# A minibinder against DNA polymerase III PolC-type

Target sequence: MFDWLKNINKEHPEFWKEYMSKFENKSDRFVVISTETSGLSPTRDVILSLGSFAIVNNAIMINDSFEAVILQYKYLHDNGLSNEFIVESKMKKLAEAEAIQLLIDYIGNGVLVGHHVNFDVEMINAALERQECGKLKNEALDIDVMYRKLNDINDKQFSLNELCEIYKIPKSDRNSSSEDAYKIALLFLKLKSRLNIQ

Starting binder: MSEKEELEKFLEELQEKAAKKPKDPSERAEEMLDLVDEVDEILSKFGVKEDVIINMIAAQVVIYYLDKDEKALKALKKLFRKILEQ

The two are predicted to dock like this:
């Protein structure tokens, strides 16, 4: 890579230093994340979209959300989001570096919540590595793990759709990262209550 | 055509097409893809092979075409100028 092209990415050290400093304080915020990806390999695949909601005081902060389409030129023809979706979407369309910077600013020192969330963390960490940053420091909670712990289940993992069916969360007309994040938020609140987590 | 002339012609095409986008979403998507393929081809001629760099440039092309975000156009012009100065 040309050295001058690396320097085009503005404020990468500044946003990362600011992120790292936030861990001097305890977080009172849960941040639900969901990703759409080109595949299942953090080393070969990339994030195509992001959906996220904050949860504060056991309430989904509907007006405190983050969503973006990440433009990945190799995947415009073949994988993931349809081109008509990209053209018509009202979601913010961003280059990867900026999308990840905004996500990091959004999540801050919050406790991450997801479905099979270690995969999302690995995908975000791969994107951070491409910007020569470190890895996420956030705690992460997995609603599948929470459900299985609540019910003493050790021999099966549950899909998001299976969990939604169990807890009677309505189907959405679309499968977007934001709709998945909202479903995860609802499931998290139900599971957190039943597990008596403060 | 010189490399400088190709990049300048591409930027003029991009601006013209962004100003007069098709109303039909499928036609807009096709035009968007044609612009991405065109810039990828031009970058290949300059020997730019790094996916991160190509993706960054292509993302700005899409952002400008779809949203007429003037920051994206300024970023493209700066990137092209630096490539030409190599």
């Amino acid at each position: 890579m040309f050295d001058w092209l690396k320097n085009i990415n503005k404020e990468h050290p500044e946003f990362w230093k600011e992120y790292m400093s936030k861990f001097e304080n305890k977080s009172d915020r849960f941040v639900v994340i969901s990703t759409e990806t080109s595949g299942l390999s953090p080393t070969r695949d990339v994030i195509l979209s992001l959906g996220s909601f904050a949860i504060v005081n056991n309430a989904i902060m509907i007006n405190d959300s983050f969503e973006a389409v990440i433009l990945q030129y190799k995947y415009l023809h073949d994988n993931g989001l349809s081109n008509e979706f990209i053209v018509e979407s009202k979601m913010k369309k961003l280059a990867e570096a900026e999308a990840i910077q905004l996500l990091i600013d959004y999540i801050g020192n919050g406790v991450l919540v997801g479905h099979h969330v270690n995969f999302d963390v690995e995908m975000i960490n791969a994107a951070l590595e491409r910007q020569e940053c470190g890895k996420l420091k956030n705690e992460a909670l997995d609603i599948d793990v929470m459900y299985r712990k609540l019910n003493d289940i050790n021999d099966k993992q549950f899909s998001l759709n299976e969990l939604c069916e169990i807890y009677k969360i309505p189907k959405s007309d679309r499968n977007s990262s934001s709709e998945d994040a909202y479903k995860i938020a609802l499931l998290f609140l139900k599971l957190k209550s039943r597990l008596n987590i403060q | 055509m010189s490399e400088k002339e190709e990049l300048e012609k591409f930027l003029e095409e991009l601006q013209e097409k962004a100003a007069k986008k098709p109303k039909d979403p499928s036609e807009r998507a096709e035009e968007m893809l044609d612009l991405v393929d065109e810039v990828d081809e031009i970058l290949s001629k300059f020997g730019v092979k790094e996916d991160v760099i190509i993706n960054m440039i292509a993302a700005q092309v899409v952002i400008y075409y779809l949203d007429k975000d003037e920051k994206a156009l300024k970023a493209l012009k700066k990137l092209f100028r630096k490539i030409l100065e190599q």

All structures and binding effects described here came from computation, not experiment.

## Contacts along binder helices 2, 3 and 4

The first mutant, D51N/I63Y/L79K, was compared with the starting binder, which served as the reference until bettered. D51 had hydrogen-bonded to target Y73 and formed a salt bridge with K74, I63 had lain against target L71, K93 and L94, and L79 against target W4. Predicted binding was much weaker. No reliable pose emerged, so the loss could not be traced to one swap.

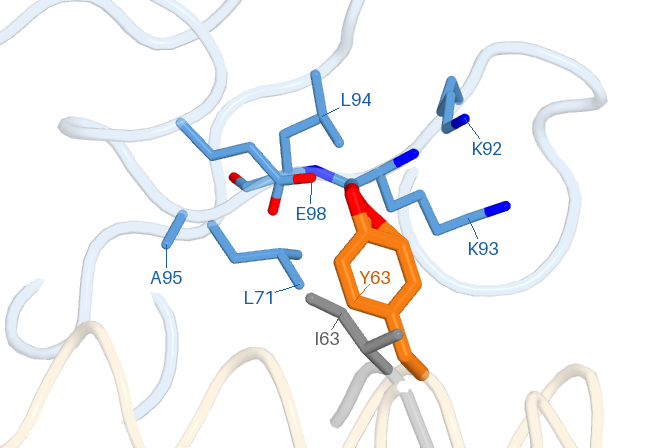
Binder swap I63Y near target L71, K93 and L94, with the old side chain gray, the new one orange and target residues blue. Dashes in these pictures mark polar contacts in a single prediction; a bond that most other predictions lack is treated as absent in the text.

L33K replaced a helix 2 leucine that touched target L76, H77 and N83. Predicted binding was essentially unchanged. The lysine only grazed N83, while binder A29 and M32 gained target E84 and V87, respectively, suggesting that the leucine's contacts were replaceable.

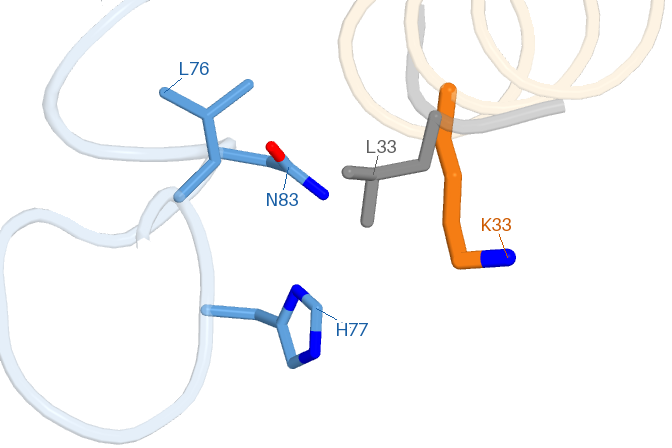
Binder swap L33K beside target L76, H77 and N83.

M32W/L33F/L79V changed the same leucine, its neighbor on target N83, and the helix 4 contact with target W4. This left predicted binding about level. W32 reached target L81 and V87, F33 found no lasting partner, and V79 met target I8. Gains and losses may have offset each other.

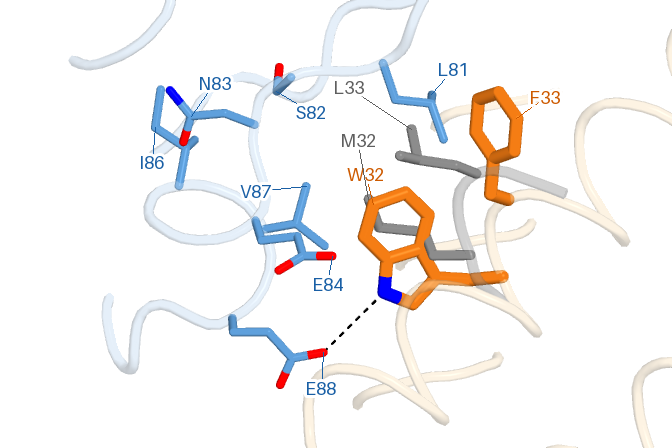
Binder swaps M32W and L33F near target L81, N83 and V87.

In Q60M/L66M/K82E, the original glutamine had skimmed target A95, the leucine had nestled against target I86, V87 and K93, and the lysine had rested on target W4. Predicted binding weakened. Positions 60 and 82 kept their contacts, but M66 retained only V87, so a poorer fit there was a plausible cause.

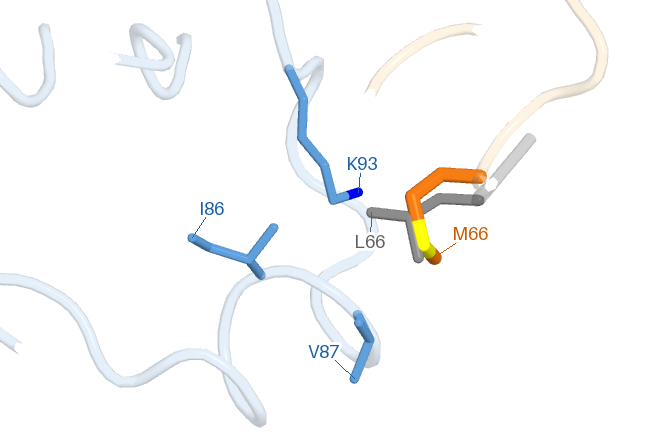
Binder swap L66M with target I86, V87 and K93.

V36P/A59V/Q86N altered residues that touched target L76, target L71 and A95, and target W4, respectively. The mutant was predicted to bind more weakly. P36 and V59 both met target Y73, V59 kept A95, and N86 disengaged. Proline may have strained helix 2, or valine may have crowded the interface.

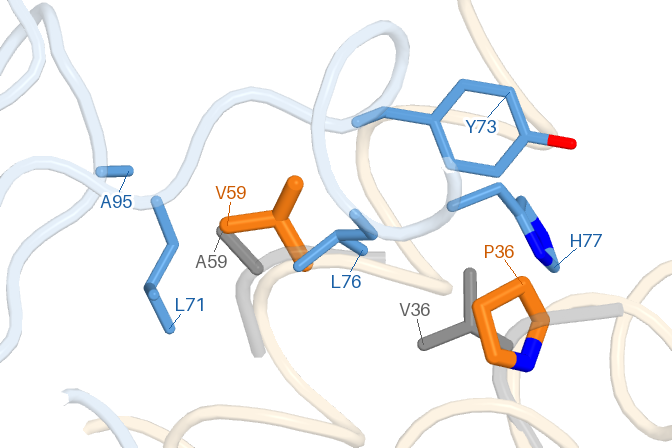
Binder swaps A59V and V36P near target L71, Y73, L76 and A95.

I54D/A58Q/L66F exchanged two helix 3 residues lying on target Y73, along with the leucine against target I86, V87 and K93. Predicted binding fell sharply, and the complex could not be modelled with confidence. Polar groups against the tyrosine ring or excess bulk at 66 could have been responsible.

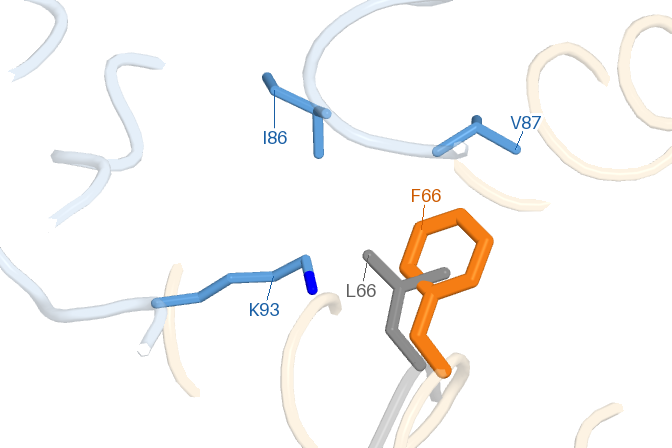
Binder swap L66F with target I86, V87 and K93.

## The target surfaces around W4 and V87

K82F replaced the helix 4 lysine resting on target W4. Little changed in predicted binding. The phenylalanine also lay on W4, where an aromatic partner apparently offered no advantage.

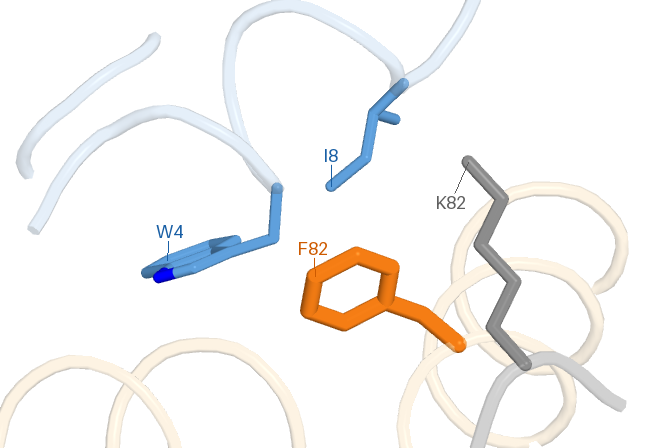
Binder swap K82F near target W4 and I8.

M32F altered only the helix 2 methionine that touched target N83. Predicted binding was stronger, and this mutant became the reference. F32 spanned N83 and V87, binder P25 also reached V87, and binder V36 and D40 engaged target Y73, although D51 lost its links to Y73 and K74. The rigid ring probably covered this surface better. The earlier tryptophan had also reached V87 without benefit, but it was larger and came with other swaps.

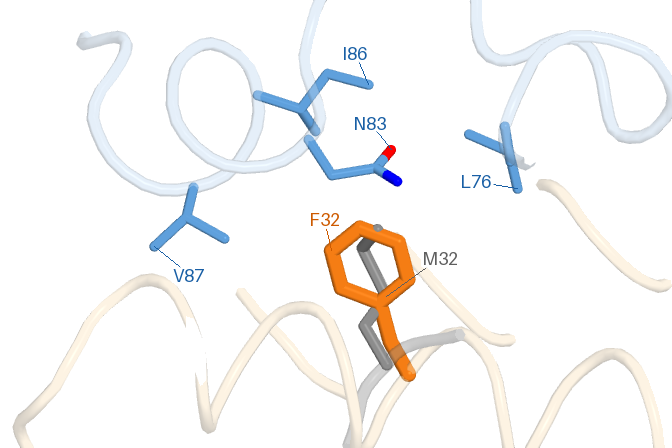
Binder swap M32F near target N83, I86 and V87.

I53Q/A59L/L66I changed helix 3 residues that now touched target W4, target A95, and target V87 and K93, respectively. Much weaker binding was predicted. Q53 moved to target F2, L59 met L71 and Y73, and I66 touched I86, V87 and K93. Binder N55 lost its hydrogen bond to target Q72, possibly because bulk at 59 displaced the helix.

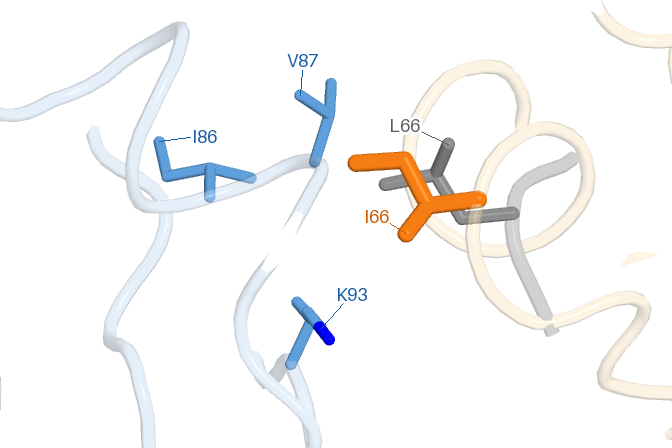
Binder swap L66I with target I86, V87 and K93.

## The target segment from K92 to E98 and its surroundings

E38K/E50D/M56E combined swaps at two positions without steady target contact with one at a helix 3 methionine touching target I8. Predicted binding strengthened, and all three were carried into the reference. K38 and D50 made no lasting contact, whereas E56 lay against target A97 and hydrogen-bonded to its backbone. Binder V52 gained target R130, and binder D69 formed a salt bridge with target K92. A carboxylate suits an exposed backbone NH, making E56 the likeliest contributor, though it was not tested alone.

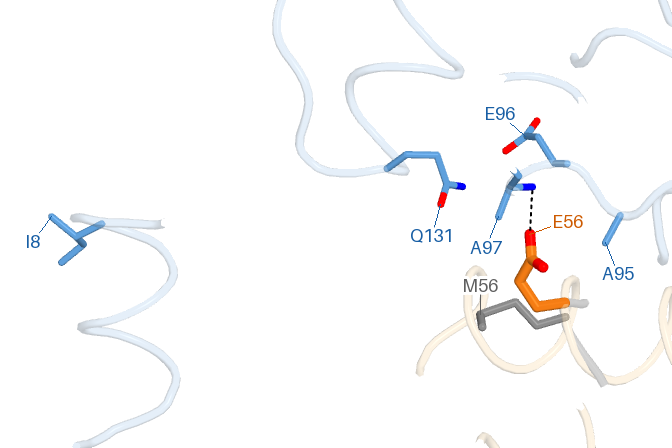
Binder swap M56E near target I8, E96 and A97.

V52Y enlarged the valine that touched target R130. Predicted binding held steady. The tyrosine kept R130 and added target L5, so this site seemed to tolerate bulk without rewarding it.

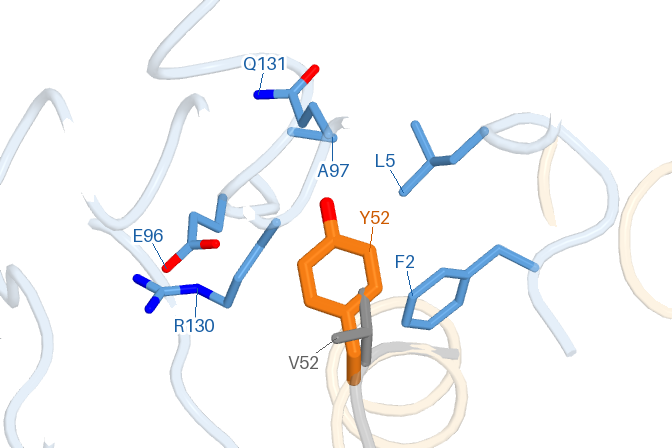
Binder swap V52Y near target L5 and R130.

L66K put a charge in place of the leucine against target V87 and K93. On its own, it made predicted binding much weaker. K66 kept both neighbors but brought its positive charge close to K93, and binder D69 lost its salt bridge to target K92. Repulsion and the loss of a hydrophobic side chain were likely reasons.

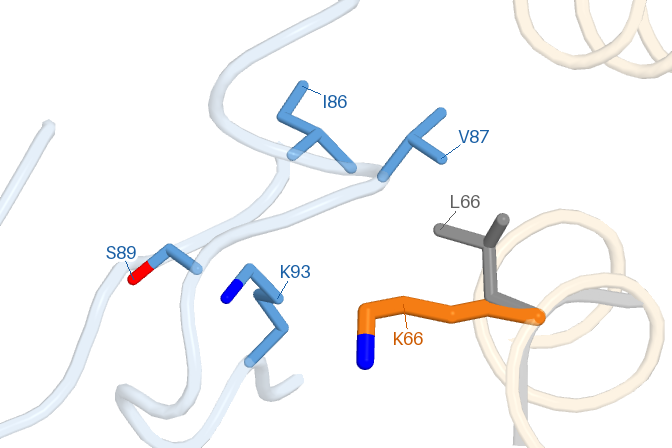
Binder swap L66K near target V87 and K93.

A29Q/L33I/A59I replaced residues touching target N83, target L76, and target L71 and A95, respectively. Weaker binding was predicted. The pose shifted, with Q29 adding target V87, I33 making only glancing contacts, and I59 adding Y73. Enlarging the two alanines may have pushed the binder out of place.

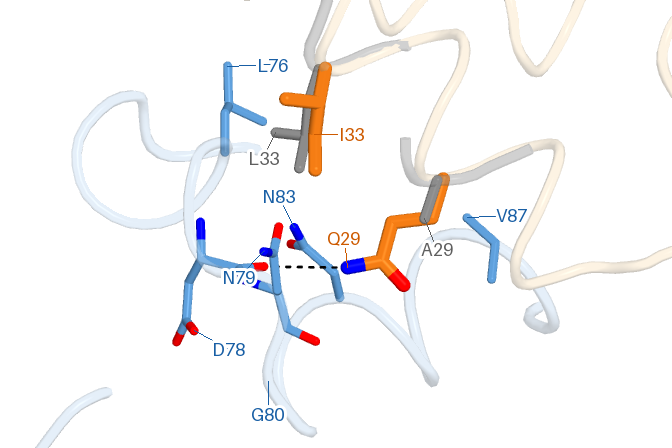
Binder swaps A29Q and L33I near target L76, N79, N83 and V87.

A75K lengthened a helix 4 residue that had no persistent target contact. The effect on predicted binding was negligible. K75 formed a salt bridge with target E98, but binder E56 lost target A97 and binder D69 lost target K92, perhaps cancelling the gain.

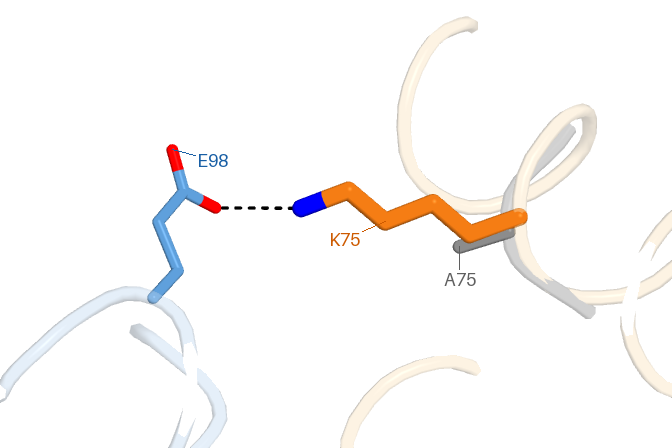
Binder swap A75K with target E98.

In S26N/V52H/E56R, the serine had hydrogen-bonded to target E84, the valine had touched target R130, and the glutamate had bonded to the target A97 backbone. Predicted binding was far weaker. N26 only brushed E84, H52 stayed on R130, and R56 had no stable partner. Arginine cannot accept a hydrogen bond from a backbone NH, which may explain part of the drop.

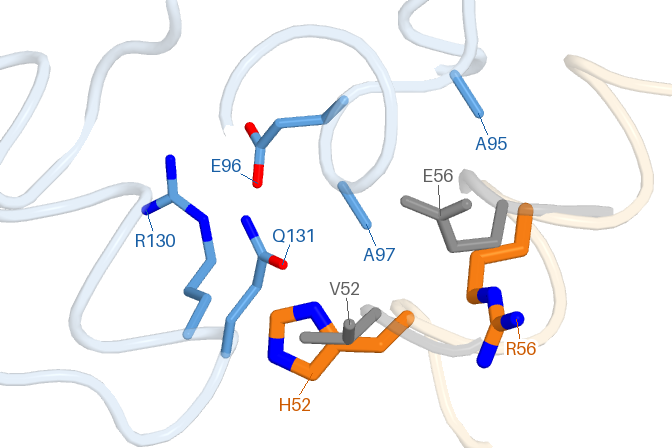
Binder swaps E56R and V52H near target E96, A97 and R130.

## The target face between Y73 and E88

P25M/A59I/L66A changed the proline on target V87 and E88, the alanine on target L71 and A95, and the leucine on target V87 and K93. Predicted binding weakened greatly. M25 traded V87 for E84, I59 added Q72 and Y73, and A66 kept only K93. Uncovering V87 and crowding at 59 were both plausible causes.

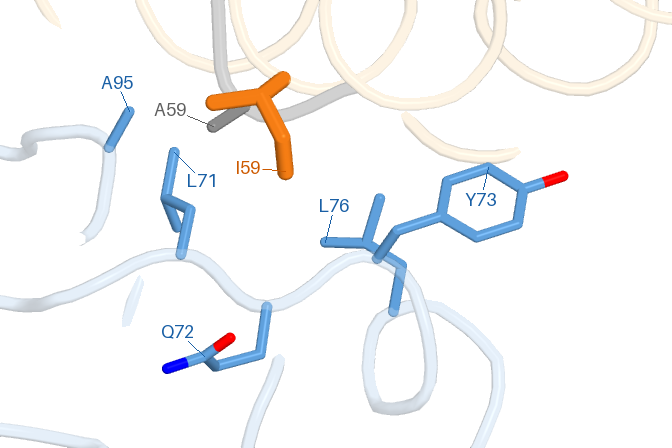
Binder swap A59I near target L71, Q72, Y73 and A95.

P25H/V36A/A58L altered the same proline, the valine against target Y73 and L76, and the alanine on target Y73. Stronger binding was predicted, making this mutant the reference. H25 kept V87 and E88 and hydrogen-bonded to E88. A36 withdrew, L58 covered Y73 and K74, and binder F32 and L33 also met Y73. Shrinking 36 while enlarging 58 may have seated the tyrosine better, although no swap was isolated.

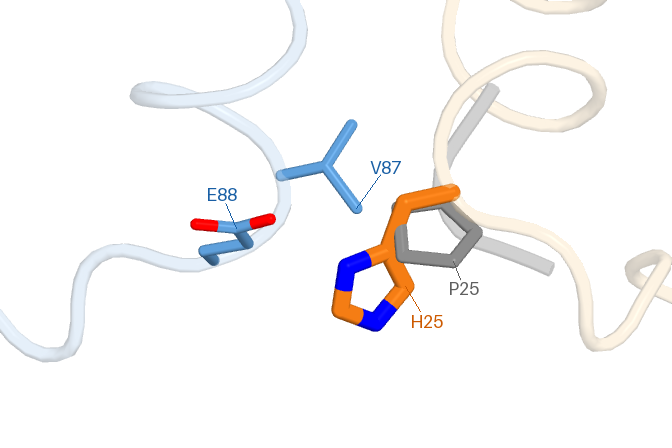
Binder swap P25H with target V87 and E88.

A29G/F32V/E56R replaced the alanine on target N83, the phenylalanine spanning target Y73, N83 and V87, and the glutamate bonded to the backbone of target E96 and A97. Predicted binding was much weaker. All three new residues made only marginal contact, the pose moved, and binder H25 lost its hydrogen bond to target E88. Reduced packing on helix 2 and the loss of the acceptor at 56 probably both mattered.

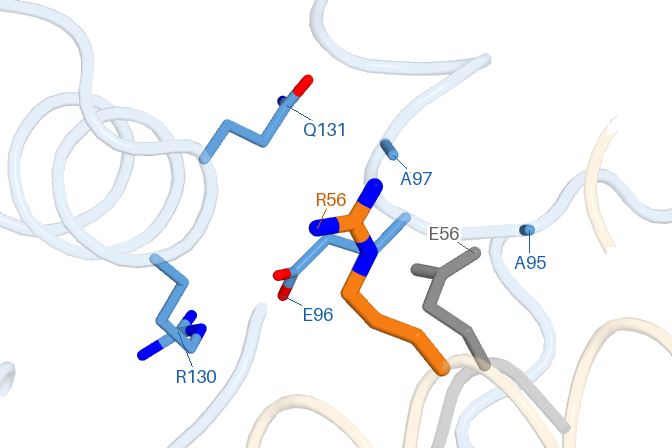
Binder swap E56R near target E96 and A97.

## The complete interface

The best design carried P25H/M32F/V36A/E38K/E50D/M56E/A58L. Its interface was modelled with confidence, and its predicted binding was much stronger than that of the starting binder.

Final binder: MSEKEELEKFLEELQEKAAKKPKDHSERAEEFLDLADKVDEILSKFGVKDDVIINEILAQVVIYYLDKDEKALKALKKLFRKILEQ

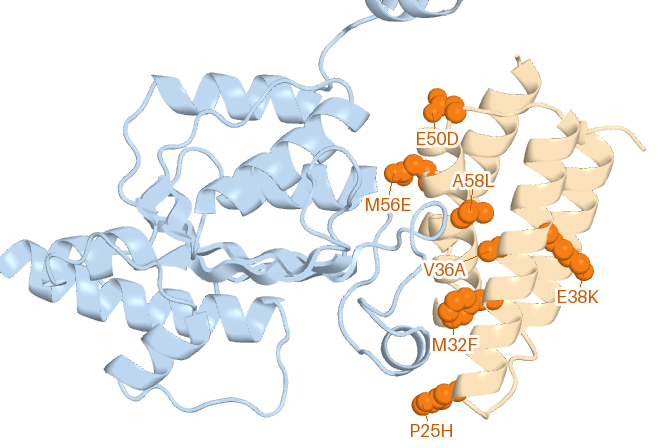
The final complex, with the target pale blue, the binder pale orange and side chains that differ from the start shown as orange spheres.

The predictions favored a hydrophobic binder face over target L71, Y73, I86 and V87, built from phenylalanine at 32, leucine at 58 and 66, and the retained V62 and I63. Around it, they favored hydrogen-bonding groups: histidine at 25 for target E88, asparagine at 55 for target Q72 and the Y73 and K74 backbone, and glutamate at 56 for the target E96 and A97 backbone. Binder D40 and K71 added salt bridges to target K74 and E98. Of the retained swaps, only M32F was tested alone.

The predictions argued most directly against lysine at 66, next to target K93. Every other replacement of that leucine, every enlargement of binder A59, either change at A29, and arginine at 56 also accompanied weaker predicted binding, though always alongside other swaps. Single swaps at binder positions 33, 52, 75 and 82 made little difference, suggesting that a new contact helps only when it fits the existing pose.